Scientist: The target is a bacterial Smr domain-containing protein, or one domain of it: MKNSKIKIVDIGHKHLKLEDAQSLLETTISQTLFEGDVKIIKIITGHGSGVLRRTVREWLQGQEGRFQAVVNGEDYNMFNTVAADMRSECFIKNDNDFGKNNSGVTYVWLW

The starting antibody Fv, with heavy (H:) and light (L:) chains each numbered sequentially, is: VH: EVQLVESGGGLVQPGGSLRLSCAASGFTFSNYFMVWVRQAPGKGLEWVAFILDVAGLTYYADTMKGRFTISRDNSKNTLYLQMNSLRAEDTAVYYCTRFDEKKQGLDVWGQGTLVTVSS VL: DIQMTQSPSSLSASVGDRVTITCSASSSSDFLYWYQQKPGKSPKPWIYRATNLESGVPSRFSGSGSGTDFTLTISSLQPEDFATYYCQHRYRPNLTFGQGTKVEIK

Folding the sequences together gives this model.
Amino acid sequence: MKNSKIKIVDIGHKHLKLEDAQSLLETTISQTLFEGDVKIIKIITGHGSGVLRRTVREWLQGQEGRFQAVVNGEDYNMFNTVAADMRSECFIKNDNDFGKNNSGVTYVWLW
Amino acid sequence: EVQLVESGGGLVQPGGSLRLSCAASGFTFSNYFMVWVRQAPGKGLEWVAFILDVAGLTYYADTMKGRFTISRDNSKNTLYLQMNSLRAEDTAVYYCTRFDEKKQGLDVWGQGTLVTVSS
Amino acid sequence: DIQMTQSPSSLSASVGDRVTITCSASSSSDFLYWYQQKPGKSPKPWIYRATNLESGVPSRFSGSGSGTDFTLTISSLQPEDFATYYCQHRYRPNLTFGQGTKVEIK
């Protein structure tokens, strides 16, 4: 089964100012939570200075208690018990970034 | 200790306006969607309006559209309902409620505030 | 518009009885919530996602169903269970309530 329960949100490759990228992400996460039919959001912040990635991860930390977990792309591997639980409970089998130490992505496990 | 406390209800004439407030405490208000629900005396529950946590995205039941405005001030932990062009059928207890995205329902309710629309 | 039909509108039962309340929706969703409301009080969250008991809800309550047809069951009615029960369907953007089922002492 394909990744029907993962929503991909690419804010790193849209040539947006930081504030606009953050607003797009926040709106997209809010609408996804409103709909309630997606278990995982994969956020792509991409390369660059790391400012967008840090801003996103700080915002996610401010959402304490709202998500089941947040998994940084560099921790998305077989040695992370949270990542393993997320893949098992959400039936994720074919993600291109598993085990690749990709700091350009962040996973939000909603429910 | 999670609490929602409504205020601003009262008696108002048809065609009038009223603004309800809901003070939230015991949780991070800015992380939650909020909902107004009403209940006419002796009747069932009716959804009124829905506001998301960011960007001020709002949704209304069809019967309230154009007359009611839901809003929030996250810095004051307060939800609002502006009601205009009030009619007798708007008479109800109005509940402030918190929406839980994981459960897809209303996990915290206030005690309600009564709005009576009568000449 | 989502239509929600709750059945029965009211029922009379004795302590110890098995009680069944049904809720039918005009559109499919697995996001069904049950609320308990006592006179003069605000509704209490009771069962979420059709089958999951809220914290503090006694195990004599259960929920079942999916799609369009849902059931709340009380296996052995207790005095504190006399209340009105509402179902609520979640189909974006709407939250739609059933008309309620009043459970009364026989």

Colleague: All structures here, and all verdicts on whether binding rises, falls or holds, are computed rather than measured.

Scientist: Does H:V54F, in CDR-H2, leave affinity intact?

Colleague: No, predicted affinity drops. Neither the starting design nor this bulkier, aromatic mutant docks convincingly, so contacts cannot explain why. The start remains our template, the best design so far.

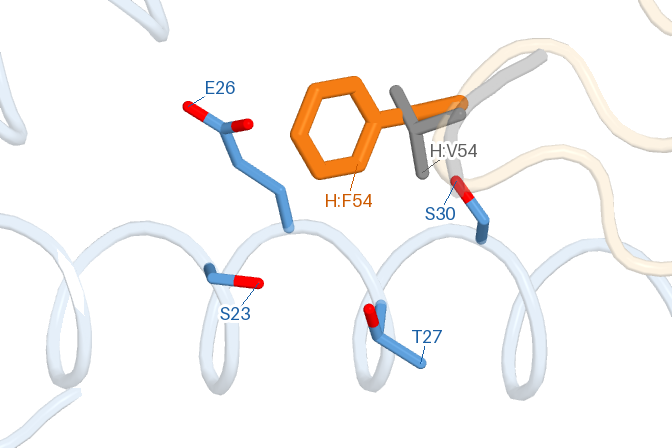
H:V54F near target Ser23, Glu26, Thr27 and Ser30, with the old side chain gray, the new one orange and target residues blue. In every panel, a dashed line is a polar contact in that particular model; only those that persist from model to model count as bonds in the text.

Scientist: How does L:P93L, in CDR-L3, fare against the template?

Colleague: It fares worse in the prediction. Leucine is larger and more flexible than proline, but the placement stays too uncertain to suggest a cause.

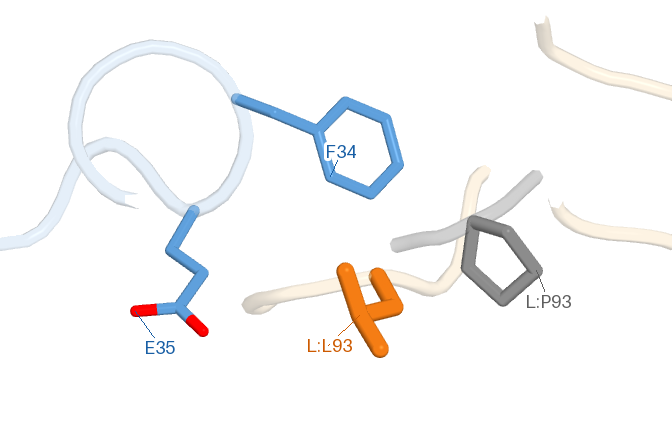
L:P93L near target Phe34 and Glu35.

Scientist: Does H:F50Y, in CDR-H2, hurt binding?

Colleague: Yes, it is predicted to hurt. The ring gains a hydroxyl, but neither version has a reliable binding position to interpret.

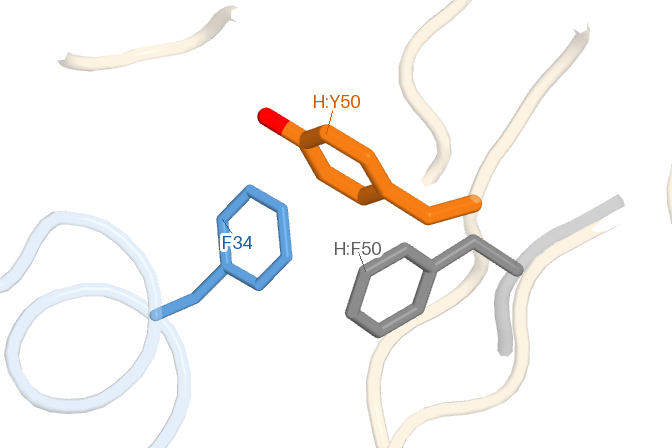
H:F50Y near target Phe34.

Scientist: Sort H:L57N in CDR-H2 plus L:P93A: stronger binder, weaker binder or no change?

Colleague: A stronger predicted binder, and the new template. A credible complex emerges, with L:Ala93 against Phe34 on a target helix, while H:Asn57 makes no consistent contact. A small side chain may fit at L:93 where leucine did not, but neither mutation appears alone, so neither can take the credit.

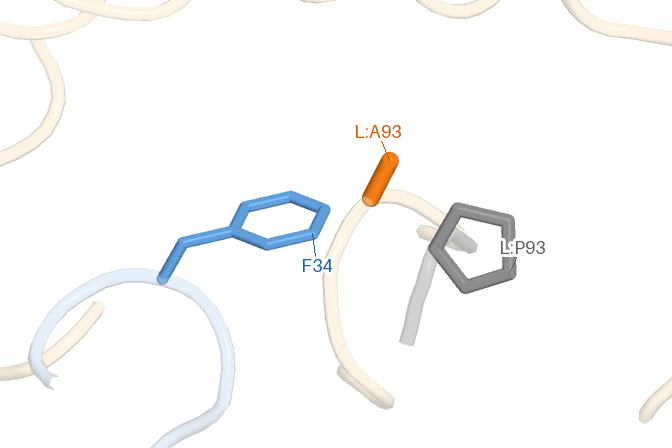
L:P93A beside target Phe34, with the old binder laid onto the new pose.

Scientist: Which describes L:R90Q, in CDR-L3: stronger than the template, or weaker?

Colleague: Much weaker, by prediction. L:Arg90 hydrogen-bonds to the backbone of target Phe34, and with glutamine the docking becomes uncertain. Glutamine also donates hydrogen bonds, but probably lacks the reach or charge needed here.

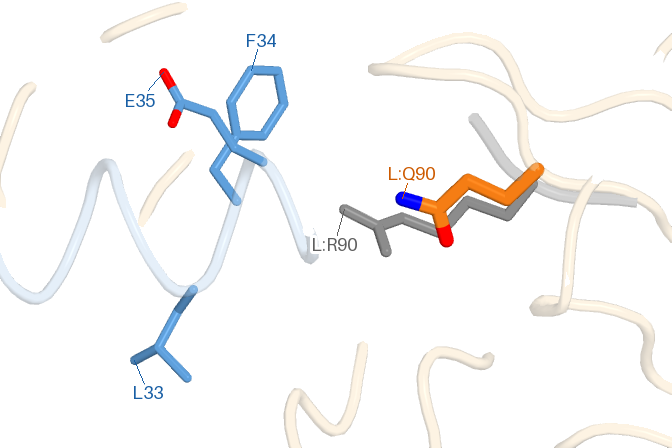
L:R90Q laid onto the template's pose, near target Leu33, Phe34 and Glu35.

Scientist: Does affinity survive L:D30L, in CDR-L1?

Colleague: Predicted affinity falls, and the complex is no longer well defined. L:Asp30 has no lasting contact with the target, so no lost interaction explains the cost of going hydrophobic.

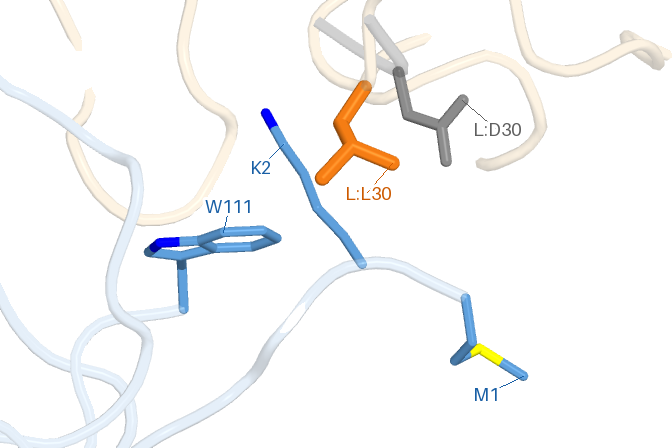
L:D30L near target Met1, Lys2 and Trp111.

Scientist: How does H:Y59E with L:D30Y compare?

Colleague: It fares far worse in the model, with no dependable docking. H:Tyr59, in CDR-H2, lies against target Phe34, and a charged glutamate would be a poor partner for that ring. But L:Asp30 is replaced too, so the blame cannot be assigned.

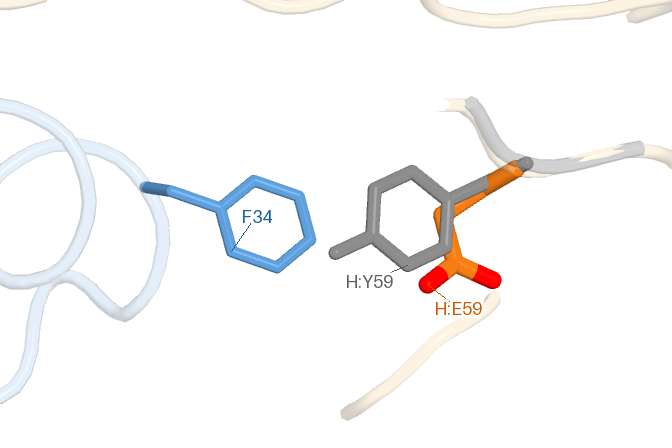
H:Y59E laid onto the template's pose, beside target Phe34.

Scientist: Is H:D100Q, in CDR-H3, harmful to binding?

Colleague: No, it is predicted to help greatly, and becomes the template. H:Asp100 has no stable contact, and H:Gln100 only grazes Gly65 and Arg66 in a target loop. The larger changes are nearby: H:Asn31 gains a hydrogen bond to target Gln63, and H:Lys102 trades its bond to the Gly65 backbone for a backbone-to-backbone bond with Arg66. The longer, neutral side chain may let CDR-H3 settle better against that loop.

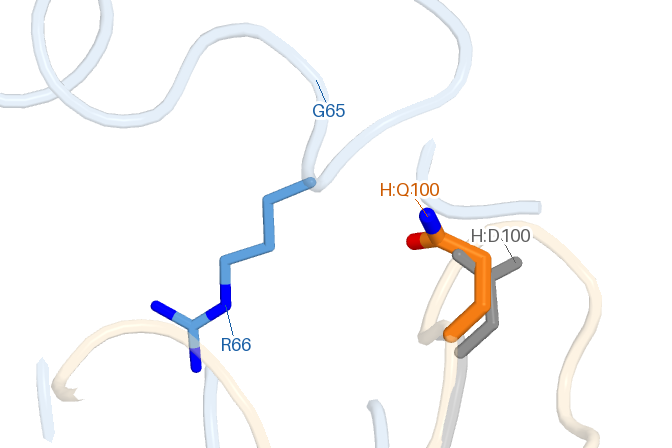
H:D100Q beside target Gly65 and Arg66.

Scientist: Where does H:F33L with L:D30T fall: stronger, weaker or unchanged?

Colleague: Much weaker, as computed, with no settled binding position. H:Phe33, in CDR-H1, rests on Ser30, Leu33 and Phe34 of the target helix. Leucine may cover that surface less well than a flat ring, though the L:30 mutation could also contribute.

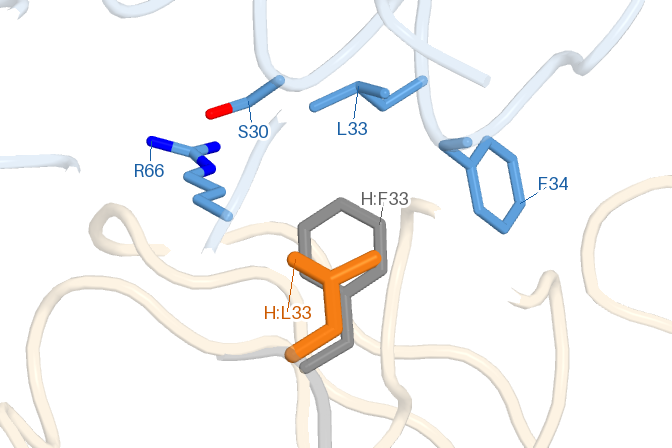
H:F33L near target Ser30, Leu33, Phe34 and Arg66.

Scientist: Is H:Q100N with L:R92G a stronger or a weaker binder?

Colleague: A far weaker one in the prediction, and its placement is unreliable. L:Arg92, in CDR-L3, lies along target Phe34 and Glu35 and forms a salt bridge with Asp37; glycine can offer none of that. Asparagine also shortens the side chain at H:100, and this mutant cannot separate the effects.

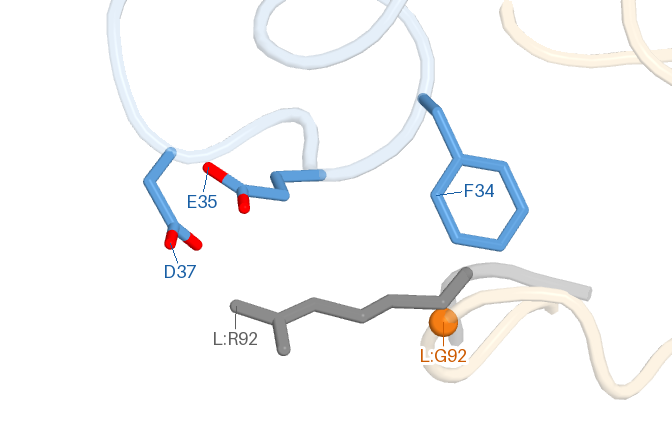
L:R92G laid onto the template's pose, near target Phe34, Glu35 and Asp37.

Scientist: Does H:F33Y preserve affinity?

Colleague: No, predicted affinity drops sharply, and the docking becomes doubtful. The only addition is a hydroxyl, so I infer that the snug site against target Ser30, Leu33 and Phe34 lacks room or a polar partner for it.

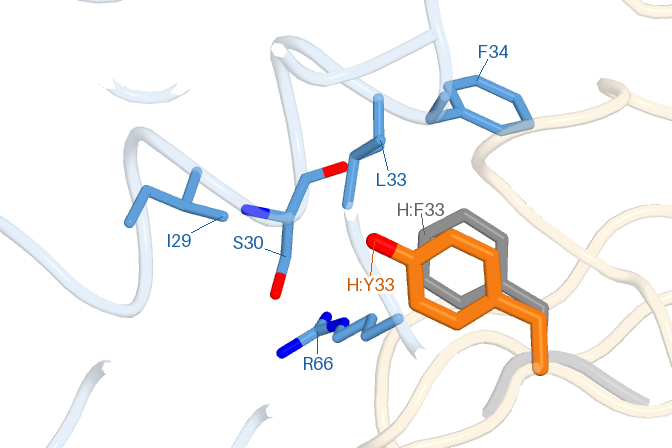
H:F33Y laid onto the template's pose, near target Ile29, Ser30, Leu33, Phe34 and Arg66.

Scientist: How does L:R92G fare by itself?

Colleague: Far worse, computationally, again without a trustworthy complex. Removing the arginine's packing and its salt bridge to target Asp37 appears sufficient for a large loss, which leaves the effect of H:Q100N unknown.

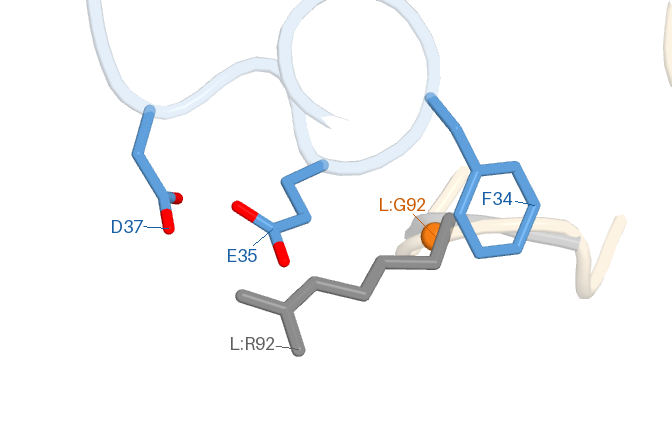
L:R92G alone, laid onto the template's pose, near target Phe34, Glu35 and Asp37.

Scientist: Does L:R92S hurt binding?

Colleague: Yes, it is predicted to hurt badly. Serine just brushes target Phe34 and loses Glu35 and Asp37. H:Phe50 also leaves Phe34, and H:Lys102 loses its backbone bond with Arg66. Since serine and glycine both do poorly, glycine's flexibility is unlikely to be the whole story; the long, positive side chain seems to steady the wider interface.

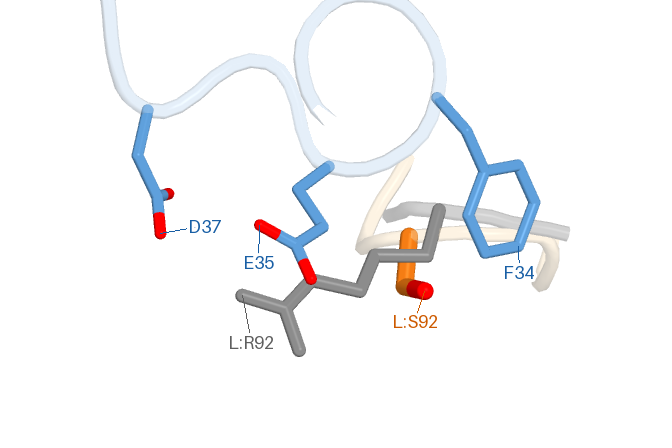
L:R92S near target Phe34, Glu35 and Asp37.

Scientist: Which bin suits H:E101Q, in CDR-H3: stronger, weaker or no change?

Colleague: Stronger, as modelled, so it is carried forward. H:Gln101 keeps the glutamate's packing against target Leu33 and Arg66 but gives up its salt bridge to Arg66. Meanwhile, H:Asn31 gains a hydrogen bond to the backbone of target Gly62, and H:Gln100 gains one to that of Gly65. These may outweigh the salt bridge, and a neutral amide may sit more comfortably beside hydrophobic Leu33.

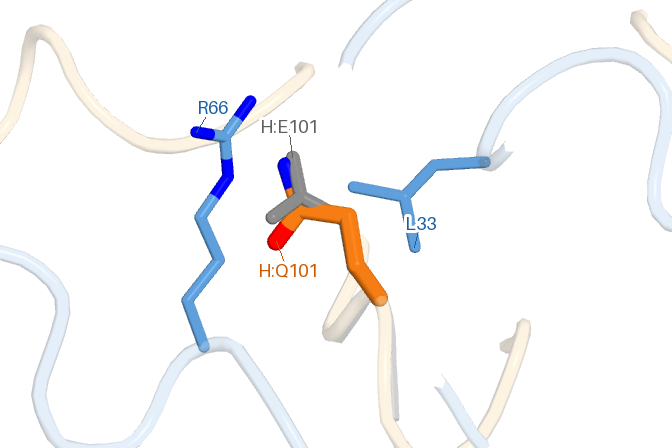
H:E101Q beside target Leu33 and Arg66.

Scientist: Would you call H:K102V, in CDR-H3, stronger or weaker?

Colleague: Neither; it is expected to bind about equally, and the template stays. Valine keeps the lysine's contacts with target Phe67 and Gln68, but loses Gly65 and the backbone bond with Arg66. H:Tyr32 now meets Gly65, perhaps compensating, while H:Asn31 loses its bond to Gln63. The positive charge here seems dispensable.

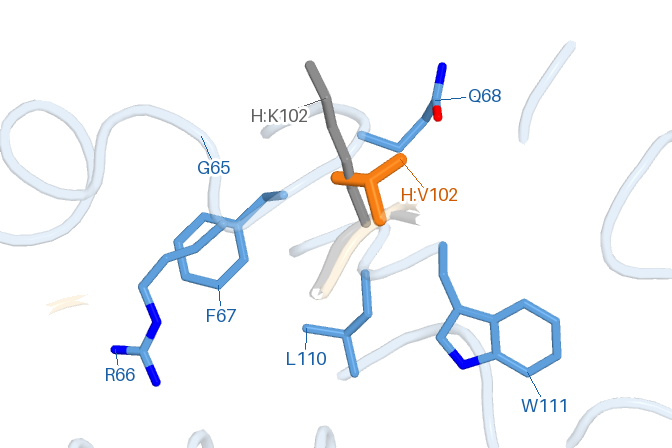
H:K102V near target Gly65, Arg66, Phe67, Gln68 and Trp111.

Scientist: Does H:Q104W, in CDR-H3, leave affinity intact?

Colleague: No, computed affinity falls steeply. H:Gln104 hydrogen-bonds to the backbone of target Leu33 and leans on Trp111. Tryptophan touches Gly36 and Trp111 but loses that bond. H:Phe33 also parts from target Ser30, H:Phe50 from Phe34, and H:Gln101 from Arg66, suggesting that the bulky ring pushes the binder out of position.

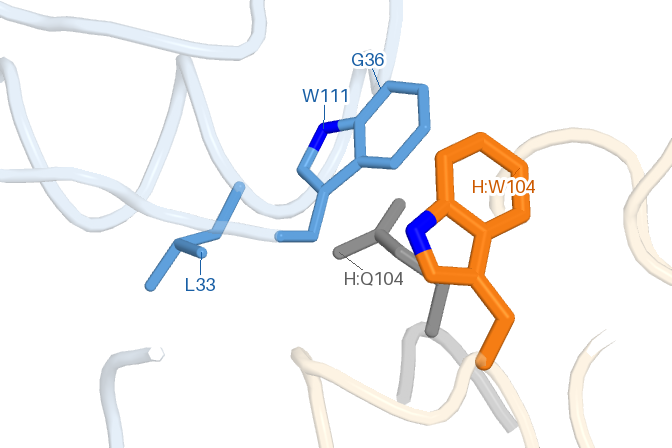
H:Q104W near target Leu33, Gly36 and Trp111.

Scientist: Which design is best overall?

Colleague: The one carrying H:L57N, H:D100Q, H:E101Q and L:P93A. It has a confidently modelled interface and is predicted to bind far better than the start: VH: EVQLVESGGGLVQPGGSLRLSCAASGFTFSNYFMVWVRQAPGKGLEWVAFILDVAGNTYYADTMKGRFTISRDNSKNTLYLQMNSLRAEDTAVYYCTRFQQKKQGLDVWGQGTLVTVSS VL: DIQMTQSPSSLSASVGDRVTITCSASSSSDFLYWYQQKPGKSPKPWIYRATNLESGVPSRFSGSGSGTDFTLTISSLQPEDFATYYCQHRYRANLTFGQGTKVEIK

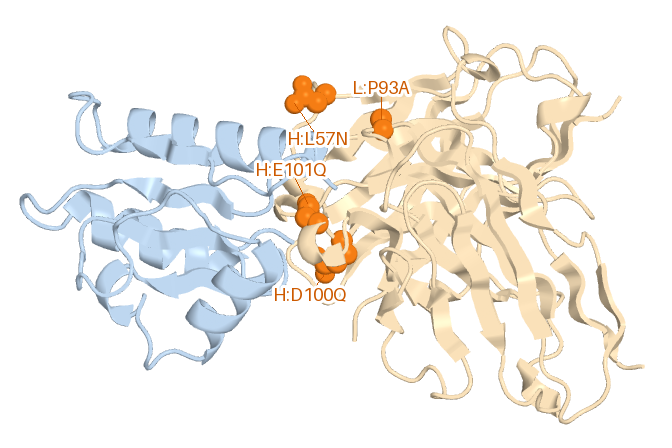
The final complex, with the target pale blue, the binder pale orange and side chains that differ from the start as orange spheres.

Scientist: What does this target want from a binder?

Colleague: The predictions favor a close hydrophobic fit around target Phe34, supplied by H:Phe33, H:Phe50, H:Leu52, H:Tyr59 and the small L:Ala93. They favor long arginines at L:90, for the Phe34 backbone, and L:92, for packing and pairing with Asp37. Glutamine at H:104 bonds to the Leu33 backbone and joins L:Phe31 and L:Arg49 against target Trp111.

Along the target's Gly62 to Gln68 stretch, they favor neutral amides: H:Asn31 and H:Gln100 for hydrogen bonds, and H:Gln101 for packing. H:Asp53 supplies a salt bridge to Arg66 and a hydrogen bond to Ser30, while H:102 accepts lysine or valine.

They disfavor acids at H:100 and H:101 despite the nearby target arginine, shorter replacements for L:Arg90 or L:Arg92, a hydroxyl on H:Phe33 and tryptophan at H:104. Replacing L:Asp30 is also best approached cautiously, since every mutant that does so is predicted to be weaker, although the contacts do not reveal why.